# Side-chain replacements in an antibody Fv against a Marasmiineae DRBM protein

The surface covered by the binder consisted mainly of β-strands and a connecting loop, with a helical stretch at one edge. It belonged to a DRBM domain-containing protein from Marasmiineae, and the sequence used may represent a single domain. All structures and binding outcomes reported here were computed, and none was measured.

Target sequence: MPANNANNVGTSGLNNYLQGKNRLDAVSWVESRSGPPNDPTWTMTCKIDGEVRGIGTGSQKHVAKDAAANQVLAYLKG

Starting antibody Fv: VH: QVQLVQSGAEVKKPGASVKLSCKASGYTSSDYIMNWVRQAPGQGLEWIGRIIIIRGTASYAQKFQGRATLTADESTSTAYMELSSLRSEDTAVYFCARAELGAEFNPFDYWGQGTLVTVSS VL: DIQMTQSPSSLSASVGDRVTITCRASQSIIPFLNWYQQKPGKAPKLLIYAASRLQSGVPSRFSGSGSGTDFTLTISSLQPEDFATYYCQQDLGTPYTFGQGTKVEIK

Predicted starting complex, target first:
């Protein structure tokens, strides 16, 4: 069972929010890698209806994805 | 073999409005974004805005907010762009350009032939 | 707004030449960079999307590369039908913006 605030943040929080609005079909993701081959940086970009609304980076894909999702949540809830 | 066919050339006076159409055919998917881009004579390309056809929702470059109105009729596969309060600097070729809505990337993969709008006294 | 700067603004080259056009963004946009070809009196045509992905039906002599803010369109062996103006375009953020164009003339 996730912590109380896990359902309000990150990728899970974004999916829950959009599912509650019946808008899961609006989200899409772009992943990319950069930096040296032995120390890559992952970038996850979240689009809502084809427009970029969140960009996250990290050494692990899921960290980058959660960061991007938090930016999108801030945009949607703002 | 998606095709976008645009309405014919328009000649307008300053202060008038123009409404252009862009009819799409040959679809492999009905979920798409229609972009509008203009090109003044001898100049580069300028994005005006876009509309999500199935939702009817539009967004605009700030420069055109309040003057441009994008609409769509899904039943006829036609997108429309209306530009009001025309000025001579609005003289341009106006293109519609499609992007797939649900794709990972949304480049403008098909373009209409363009409609010349001339605004002169 | 994200500004896109192309260079050169024009060039002349011979059939068979390798041609390189550059595009610089005012901020990092990778991989959200597209290239279009426009012939006189015609609509633009998509060549490259996502910085380096070749659009279906585009000849393999066209390629794209770049990272961060600096992007390149390369034509490995210029053909007579490649006379055109080429535009880069970012689609990271609205308003989507284009470079000012590069006119390629065949000698």
């Amino acid at each position: 069972m996730p912590a109380n605030n896990a359902n309000n943040v990150g990728t899970s929080g974004l999916n829950n929010y959009l599912q509650g609005k019946n808008r899961l079909d609006a989200v899409s993701w772009v992943e990319s890698r950069s930096g040296p081959p032995n120390d890559p940086t992952w970038t996850m970009t979240c689009k809502i209806d084809g427009e970029v609304r969140g960009i996250g980076t990290g050494s692990q894909k899921h960290v980058a994805k959660d960061a991007a999702a938090n930016q999108v949540l801030a945009y949607l809830k703002g | 073999q998606v095709q976008l066919v645009q309405s014919g050339a328009e000649v307008k006076k300053p202060g008038a409005s123009v409404k252009l159409s862009c009819k799409a055919s040959g679809y492999t998917s009905s979920d798409y974004i229609m972009n509008w881009v203009r090109q003044a004579p001898g100049q580069g390309l300028e994005w005006i805005g876009r509309i999500i056809i199935i939702r009817g929702t539009a967004s605009y470059a700030q420069k055109f907010q309040g003057r441009a109105t994008l609409t769509a009729d899904e039943s006829t596969s036609t997108a429309y762009m209306e530009l009001s309060s025309l000025r001579s600097e609005d003289t341009a070729v106006y293109f519609c350009a499609r992007a797939e809505l649900g794709a990972e990337f949304n480049p403008f993969d098909y373009w209409g032939q363009g409609t010349l709008v001339t605004v002169s006294s | 707004d994200i500004q896109m700067t192309q260079s050169p603004s024009s060039l002349s080259a011979s059939v068979g030449d390798r041609v390189t056009i550059t595009c610089r963004a005012s901020q990092s946009i990778i991989p959200f960079l597209n290239w279009y070809q426009q012939k006189p009196g015609k609509a633009p045509k998509l060549l490259i999307y996502a910085a380096s992905r070749l659009q279906s039906g585009v000849p393999s002599r066209f390629s794209g590369s770049g990272s961060g803010t600096d992007f390149t369109l390369t034509i490995s062996s210029l053909q007579p039908e490649d006379f055109a103006t080429y535009y880069c375009q970012q689609d990271l953020g609205t308003p989507y913006t284009f470079g000012q164009g590069t006119k390629v003339e065949i000698k």

Residues are numbered sequentially along each chain, without an antibody numbering scheme. At the start, the heavy chain met the acidic target residues D49 and E51 on one side, while both chains reached the strands around target V30 and K47 on the other. Each candidate was built on the current lead, initially the starting Fv, and compared with it. Replacements were carried forward only where stated.

## The strand face and the acidic patch

The first candidate carried heavy-chain F105Y in CDR-H3, where the phenylalanine lay against target V30. The replacement was predicted to be harmless but brought no gain. Tyrosine kept the V30 contact, while heavy-chain R55 lost its packing against target D49. The shared aromatic ring probably did the work, with little use for the added hydroxyl.

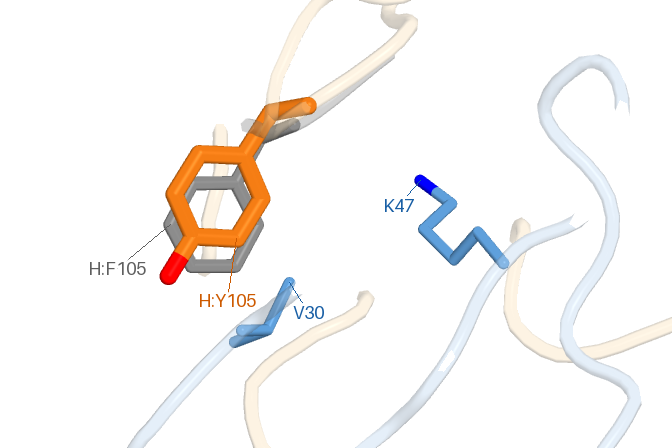
Heavy-chain F105Y near target V30 and K47, with the old side chain in gray, the new one in orange and target residues in blue. Each close-up shows one of several predicted models, with close polar atoms joined by dashes; the discussion ignores those that don't recur across predictions.

Light-chain F32T and T94N were tested together. F32, in CDR-L1, covered target V30, T45, K47 and V52, and T94, in CDR-L3, rested on target E51. Computed binding fell sharply, and the complex could not be modelled reliably. A small threonine would leave much of the ring's footprint bare, although the asparagine may have contributed.

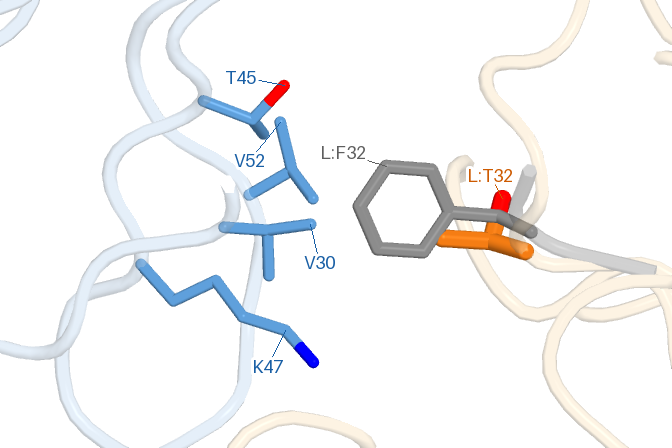
Light-chain F32T, laid onto the earlier design's pose, with target V30, T45, K47 and V52.

Another candidate combined heavy-chain R50W and N106T. R50, in CDR-H2, formed a salt bridge with target E51 and a hydrogen bond to the D49 backbone, while N106, in CDR-H3, hydrogen-bonded to target K47. The pair was predicted to be very harmful, leaving the binding position uncertain. Tryptophan cannot supply arginine's charge and threonine has less reach than asparagine, so either could have been responsible.

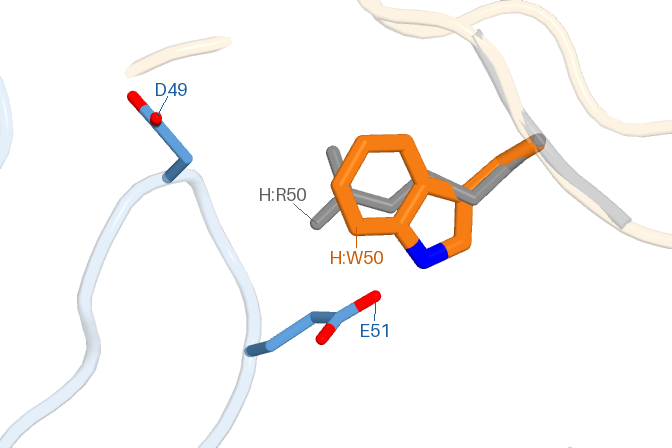
Heavy-chain R50W, laid onto the earlier design's pose, with target D49 and E51.

Light-chain Y96F removed the hydroxyl from a CDR-L3 tyrosine that only grazed target G50 and E51. Computed binding went down, and no dependable arrangement emerged. Such light contact did not explain the loss, though the hydroxyl may have suited these polar surroundings or steadied neighbouring loops.

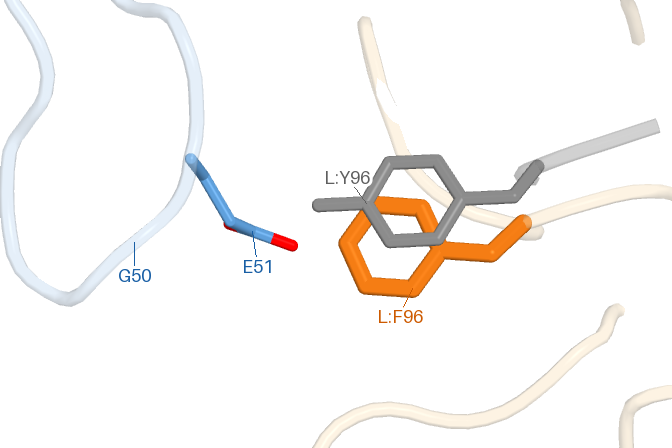
Light-chain Y96F beside target G50 and E51.

Heavy-chain I52L was paired with light-chain T94I, at positions that pressed against target D49 and E51, respectively. Together they were predicted to be helpful, and this candidate became the current lead. Both new side chains kept those partners, although heavy-chain R55 no longer packed against D49. Isoleucine may have covered the aliphatic stem of E51 better than threonine, but the gain could not be assigned to either replacement.

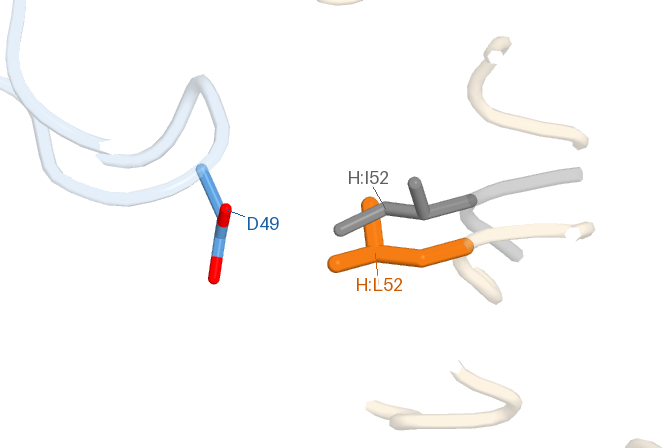
Heavy-chain I52L against target D49.

## The edges of the binding site

Heavy-chain S29F placed a large ring in CDR-H1, where the serine had no consistent contact with the target. Computed binding declined. The phenylalanine found no steady partner either, and heavy-chain S59 lost its hydrogen bond to target E51. This suggested an indirect effect on how the heavy-chain loops sat.

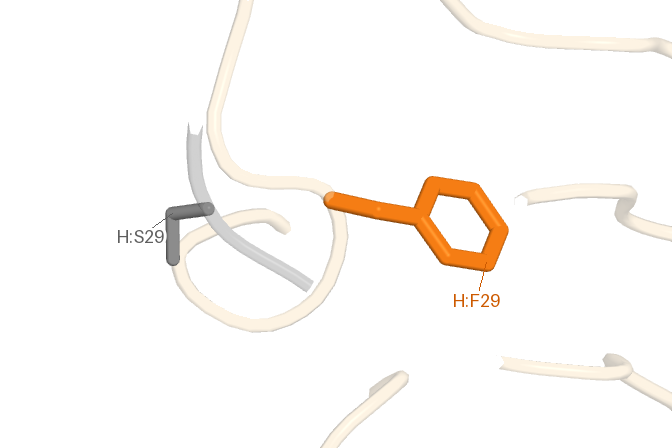
Heavy-chain S29F, with no target residue close enough to be drawn.

Heavy-chain I33V and R55K came next. I33, in CDR-H1, brushed target D49 and G50, while R55, in CDR-H2, lay against target R23 despite their like charges. Although both replacements were conservative, they were predicted to be strongly harmful together, and the Fv had no well-defined placement. Lysine lacks arginine's flat guanidinium group, which can stack on another arginine, and valine may have left a gap. The two effects were not separated.

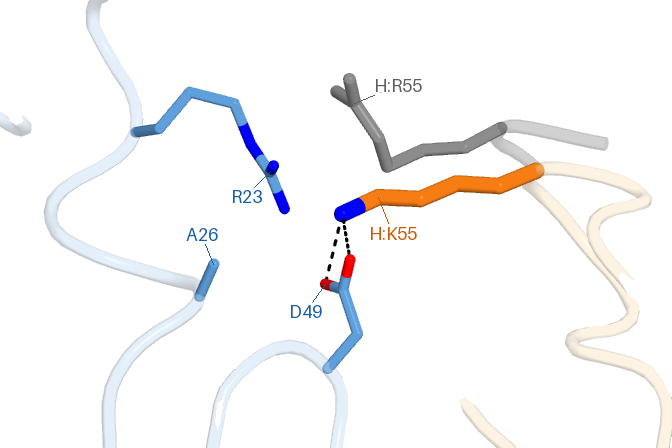
Heavy-chain R55K near target R23, A26 and D49.

Light-chain P31I replaced a CDR-L1 proline that made only marginal contact with target V30 in the current lead. Computed binding went up, and the replacement was carried forward. The isoleucine had no persistent target contact, so direct packing did not account for the gain. Removing proline's backbone constraint may have let the loop settle better around the adjacent F32.

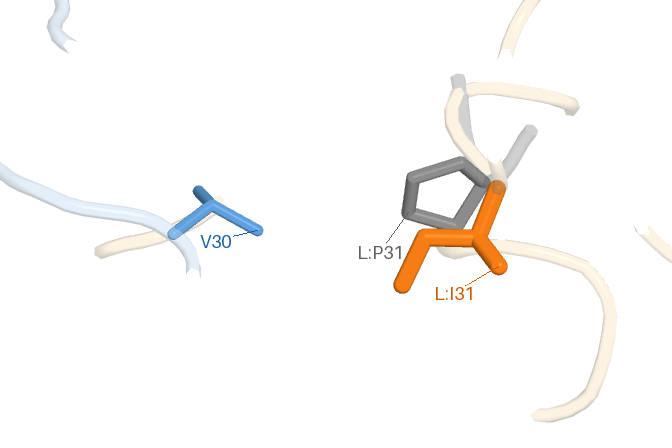
Light-chain P31I near target V30.

## The D49–E51 segment and CDR-H3

Heavy-chain R50K was combined with heavy-chain L101N. In the current lead, R50 hydrogen-bonded to the backbone of target D49 and G50 and formed a salt bridge with E51, while L101, in CDR-H3, leaned on D49. The combination was predicted to be harmful. Lysine kept the salt bridge but lost the backbone bonds, and light-chain I94 lost its packing on E51. Asparagine stayed against D49 and bonded to the G50 backbone, which apparently did not compensate.

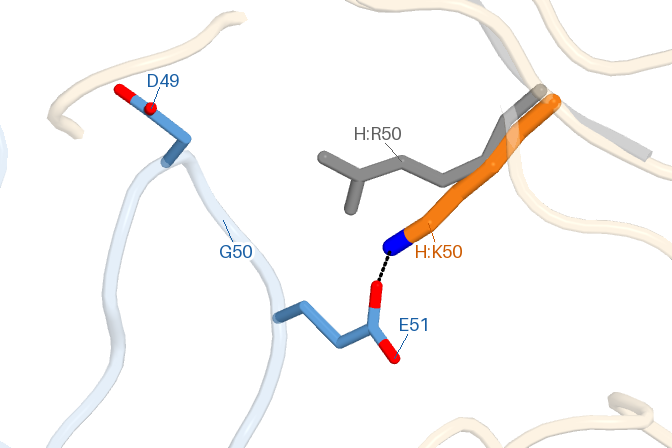
Heavy-chain R50K with target D49, G50 and E51.

Light-chain I94Y and Y96W enlarged both a residue resting on target E51 and one skimming G50 and E51. Computed binding decreased. Y94 still met E51, whereas W96 only grazed G50. Heavy-chain R50 lost its bond to the G50 backbone, and heavy-chain S59 lost its bond to E51. The added bulk probably disturbed the polar network shared with the heavy chain.

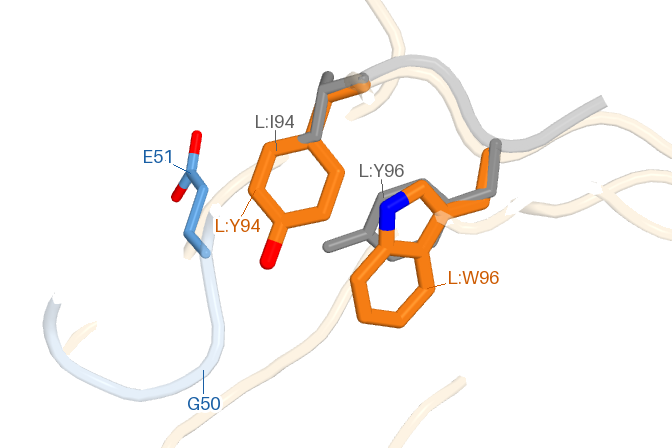
Light-chain I94Y and Y96W beside target G50 and E51.

Heavy-chain E104F altered a CDR-H3 residue that hydrogen-bonded to target K47 through its backbone. It was predicted to be severely harmful, and no reliable complex was obtained. Phenylalanine has the same backbone groups, so the likely causes were its bulk or the loss of a negative charge near the lysine.

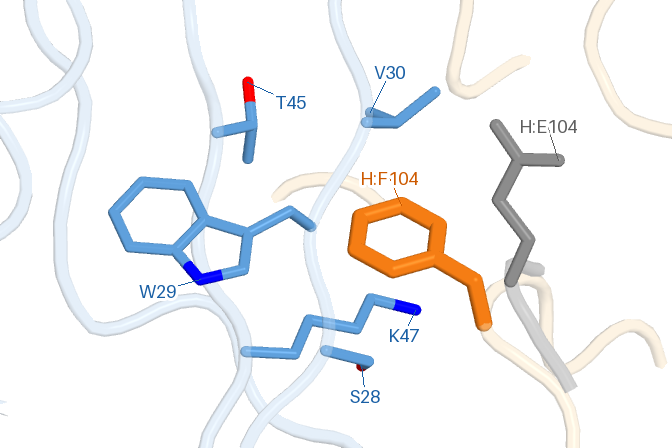
Heavy-chain E104F with target S28, W29, V30, T45 and K47.

Heavy-chain R50K was then paired with heavy-chain L101F, again changing the arginine bound to target D49, G50 and E51 and the leucine against D49. Computed binding went down. F101 kept the D49 contact, and heavy-chain R55 gained a salt bridge with D49, but K50 held only its salt bridge to E51. Both R50K candidates thus lacked arginine's backbone bonds, suggesting that charge alone was insufficient, although neither isolated the replacement.

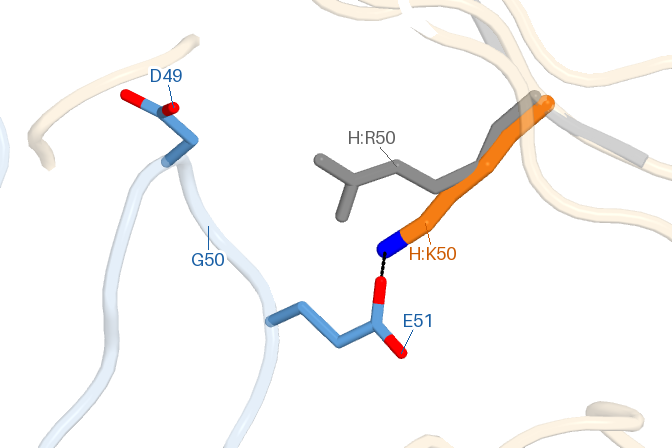
Heavy-chain R50K, from the candidate also carrying L101F, with target D49, G50 and E51.

Heavy-chain S59Y and E104S changed the CDR-H2 serine bonded to target E51 and the glutamate whose backbone bound target K47. This pair was predicted to be harmful. Y59 bonded to target R53 instead, and S104 kept the K47 bond while adding one to the target W29 backbone. Heavy-chain R55 left target R23 and formed a salt bridge with D49, and light-chain Y96 gained a hydrogen bond to E51. The new bonds apparently did not offset the lost contacts or the glutamate's charge.

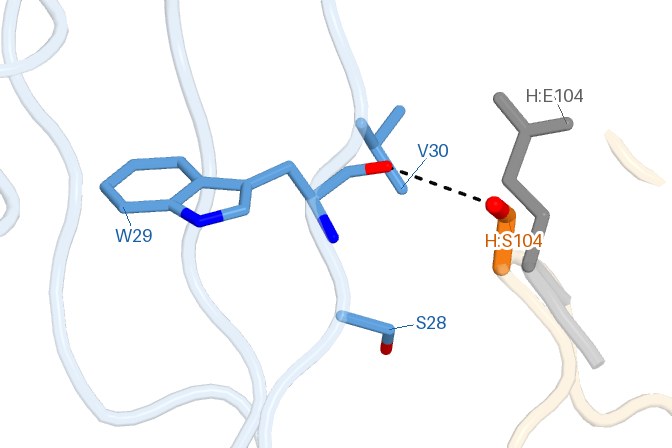
Heavy-chain E104S near target S28, W29 and V30.

Heavy-chain L52F introduced a ring where leucine sat against target D49. Computed binding dropped steeply, and the Fv's position became uncertain. The space beside the aspartate was probably too confined for an aromatic side chain.

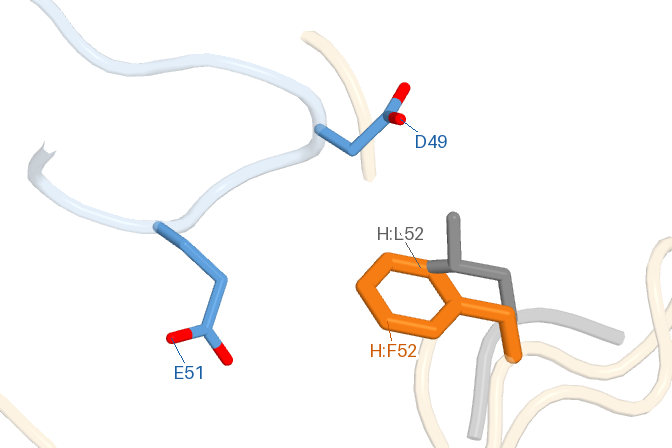
Heavy-chain L52F near target D49 and E51.

Heavy-chain E104W returned to the glutamate with the backbone bond to target K47. The replacement was predicted to be very harmful. That bond survived, which pointed to the side chain as the cause. Phenylalanine, serine and tryptophan had all removed the negative charge, and the larger losses with the rings suggested an added penalty for bulk.

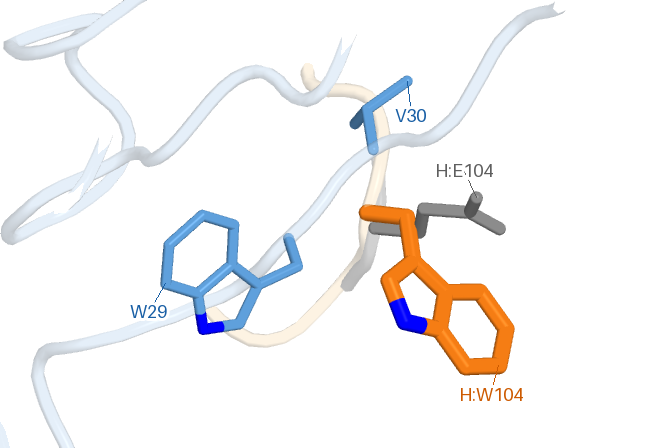
Heavy-chain E104W beside target W29 and V30.

Heavy-chain L52V shortened the side chain lying against target D49. Computed binding rose, and the candidate became the current lead. Valine kept the D49 contact, while heavy-chain R50 gained packing on E51, and heavy-chain R55 gained packing on D49 and a salt bridge with target D25. The smaller residue plausibly let the flanking arginines approach more closely, consistent with the result for phenylalanine.

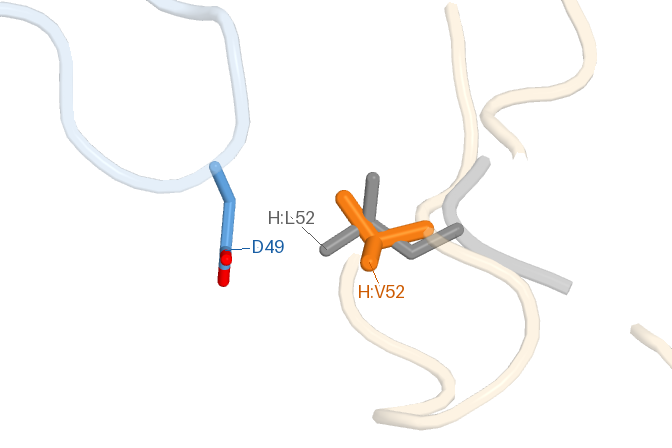
Heavy-chain L52V against target D49.

## CDR-L1 on the strand face

Light-chain F32I exchanged the ring spanning target V30, T45 and K47 for a branched aliphatic group. It was predicted to be highly harmful, with no trustworthy binding geometry. Isoleucine is hydrophobic but probably too compact to cover the same area.

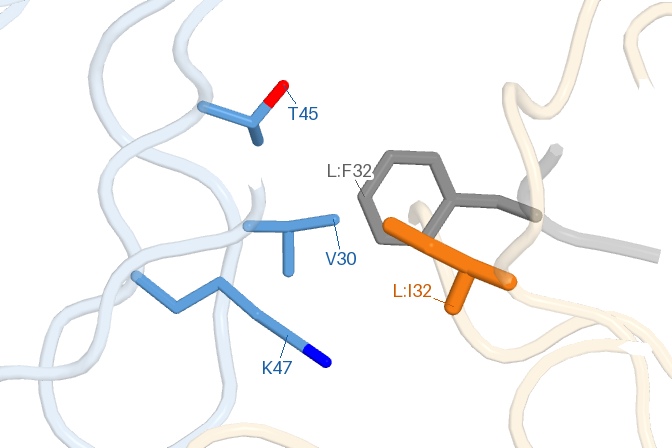
Light-chain F32I with target V30, T45 and K47.

Light-chain F32M offered a longer, flexible side chain in place of the same ring over target V30, T45 and K47. Computed binding again fell sharply, and the placement was unresolved. Together with the threonine and isoleucine candidates, this suggested a need for a broad, flat surface that greasiness or length could not replace.

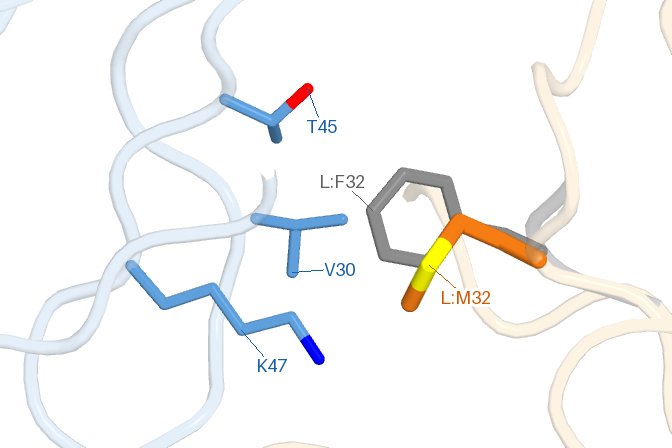
Light-chain F32M, laid onto the earlier design's pose, with target V30, T45 and K47.

## The overall best design

The best design carried heavy-chain I52V, reached through leucine, with light-chain P31I and T94I. Its predicted binding was far better than that of the starting Fv, and its interface was modelled with confidence.

Final antibody Fv: VH: QVQLVQSGAEVKKPGASVKLSCKASGYTSSDYIMNWVRQAPGQGLEWIGRIVIIRGTASYAQKFQGRATLTADESTSTAYMELSSLRSEDTAVYFCARAELGAEFNPFDYWGQGTLVTVSS VL: DIQMTQSPSSLSASVGDRVTITCRASQSIIIFLNWYQQKPGKAPKLLIYAASRLQSGVPSRFSGSGSGTDFTLTISSLQPEDFATYYCQQDLGIPYTFGQGTKVEIK

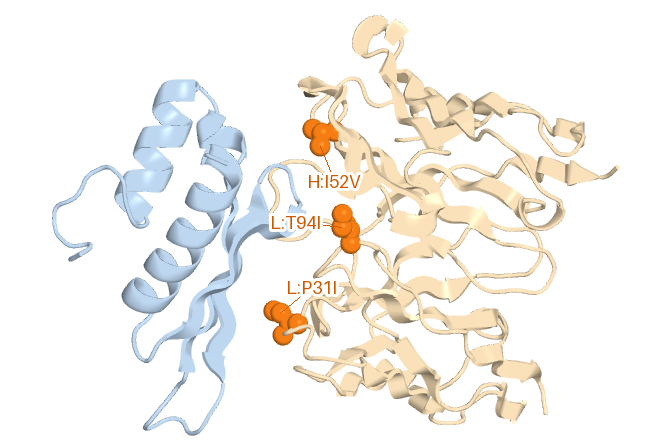
The whole final complex, with the target in pale blue, the binder in pale orange and side chains that differ from the start as orange spheres.

## What the predictions favored on this surface

Around target D49, G50 and E51, the predictions favored arginine at heavy-chain 50 to bind the target backbone, and a small hydrophobic residue at heavy-chain 52. Heavy-chain R55 formed salt bridges with target D25 and D49, heavy-chain S59 bonded to E51, and heavy-chain L101 and light-chain I94 packed against the acidic side chains. Support for these four came only from contacts and paired replacements. Light-chain 96 did best as tyrosine.

On the strands, the predictions favored an aromatic ring at light-chain 32 over target V30, T45 and K47, and accepted phenylalanine or tyrosine at heavy-chain 105. Heavy-chain E104 and N106 held K47 by hydrogen bonds, and light-chain L92 covered target V52 and I55. At the edge, isoleucine was preferred to proline at light-chain 31.

The predictions disfavored bulky rings at heavy-chain 29, 52 and 104, and every non-aromatic residue tried at light-chain 32. Candidates that replaced heavy-chain R50 or R55 also fared worse, even when lysine preserved the charge.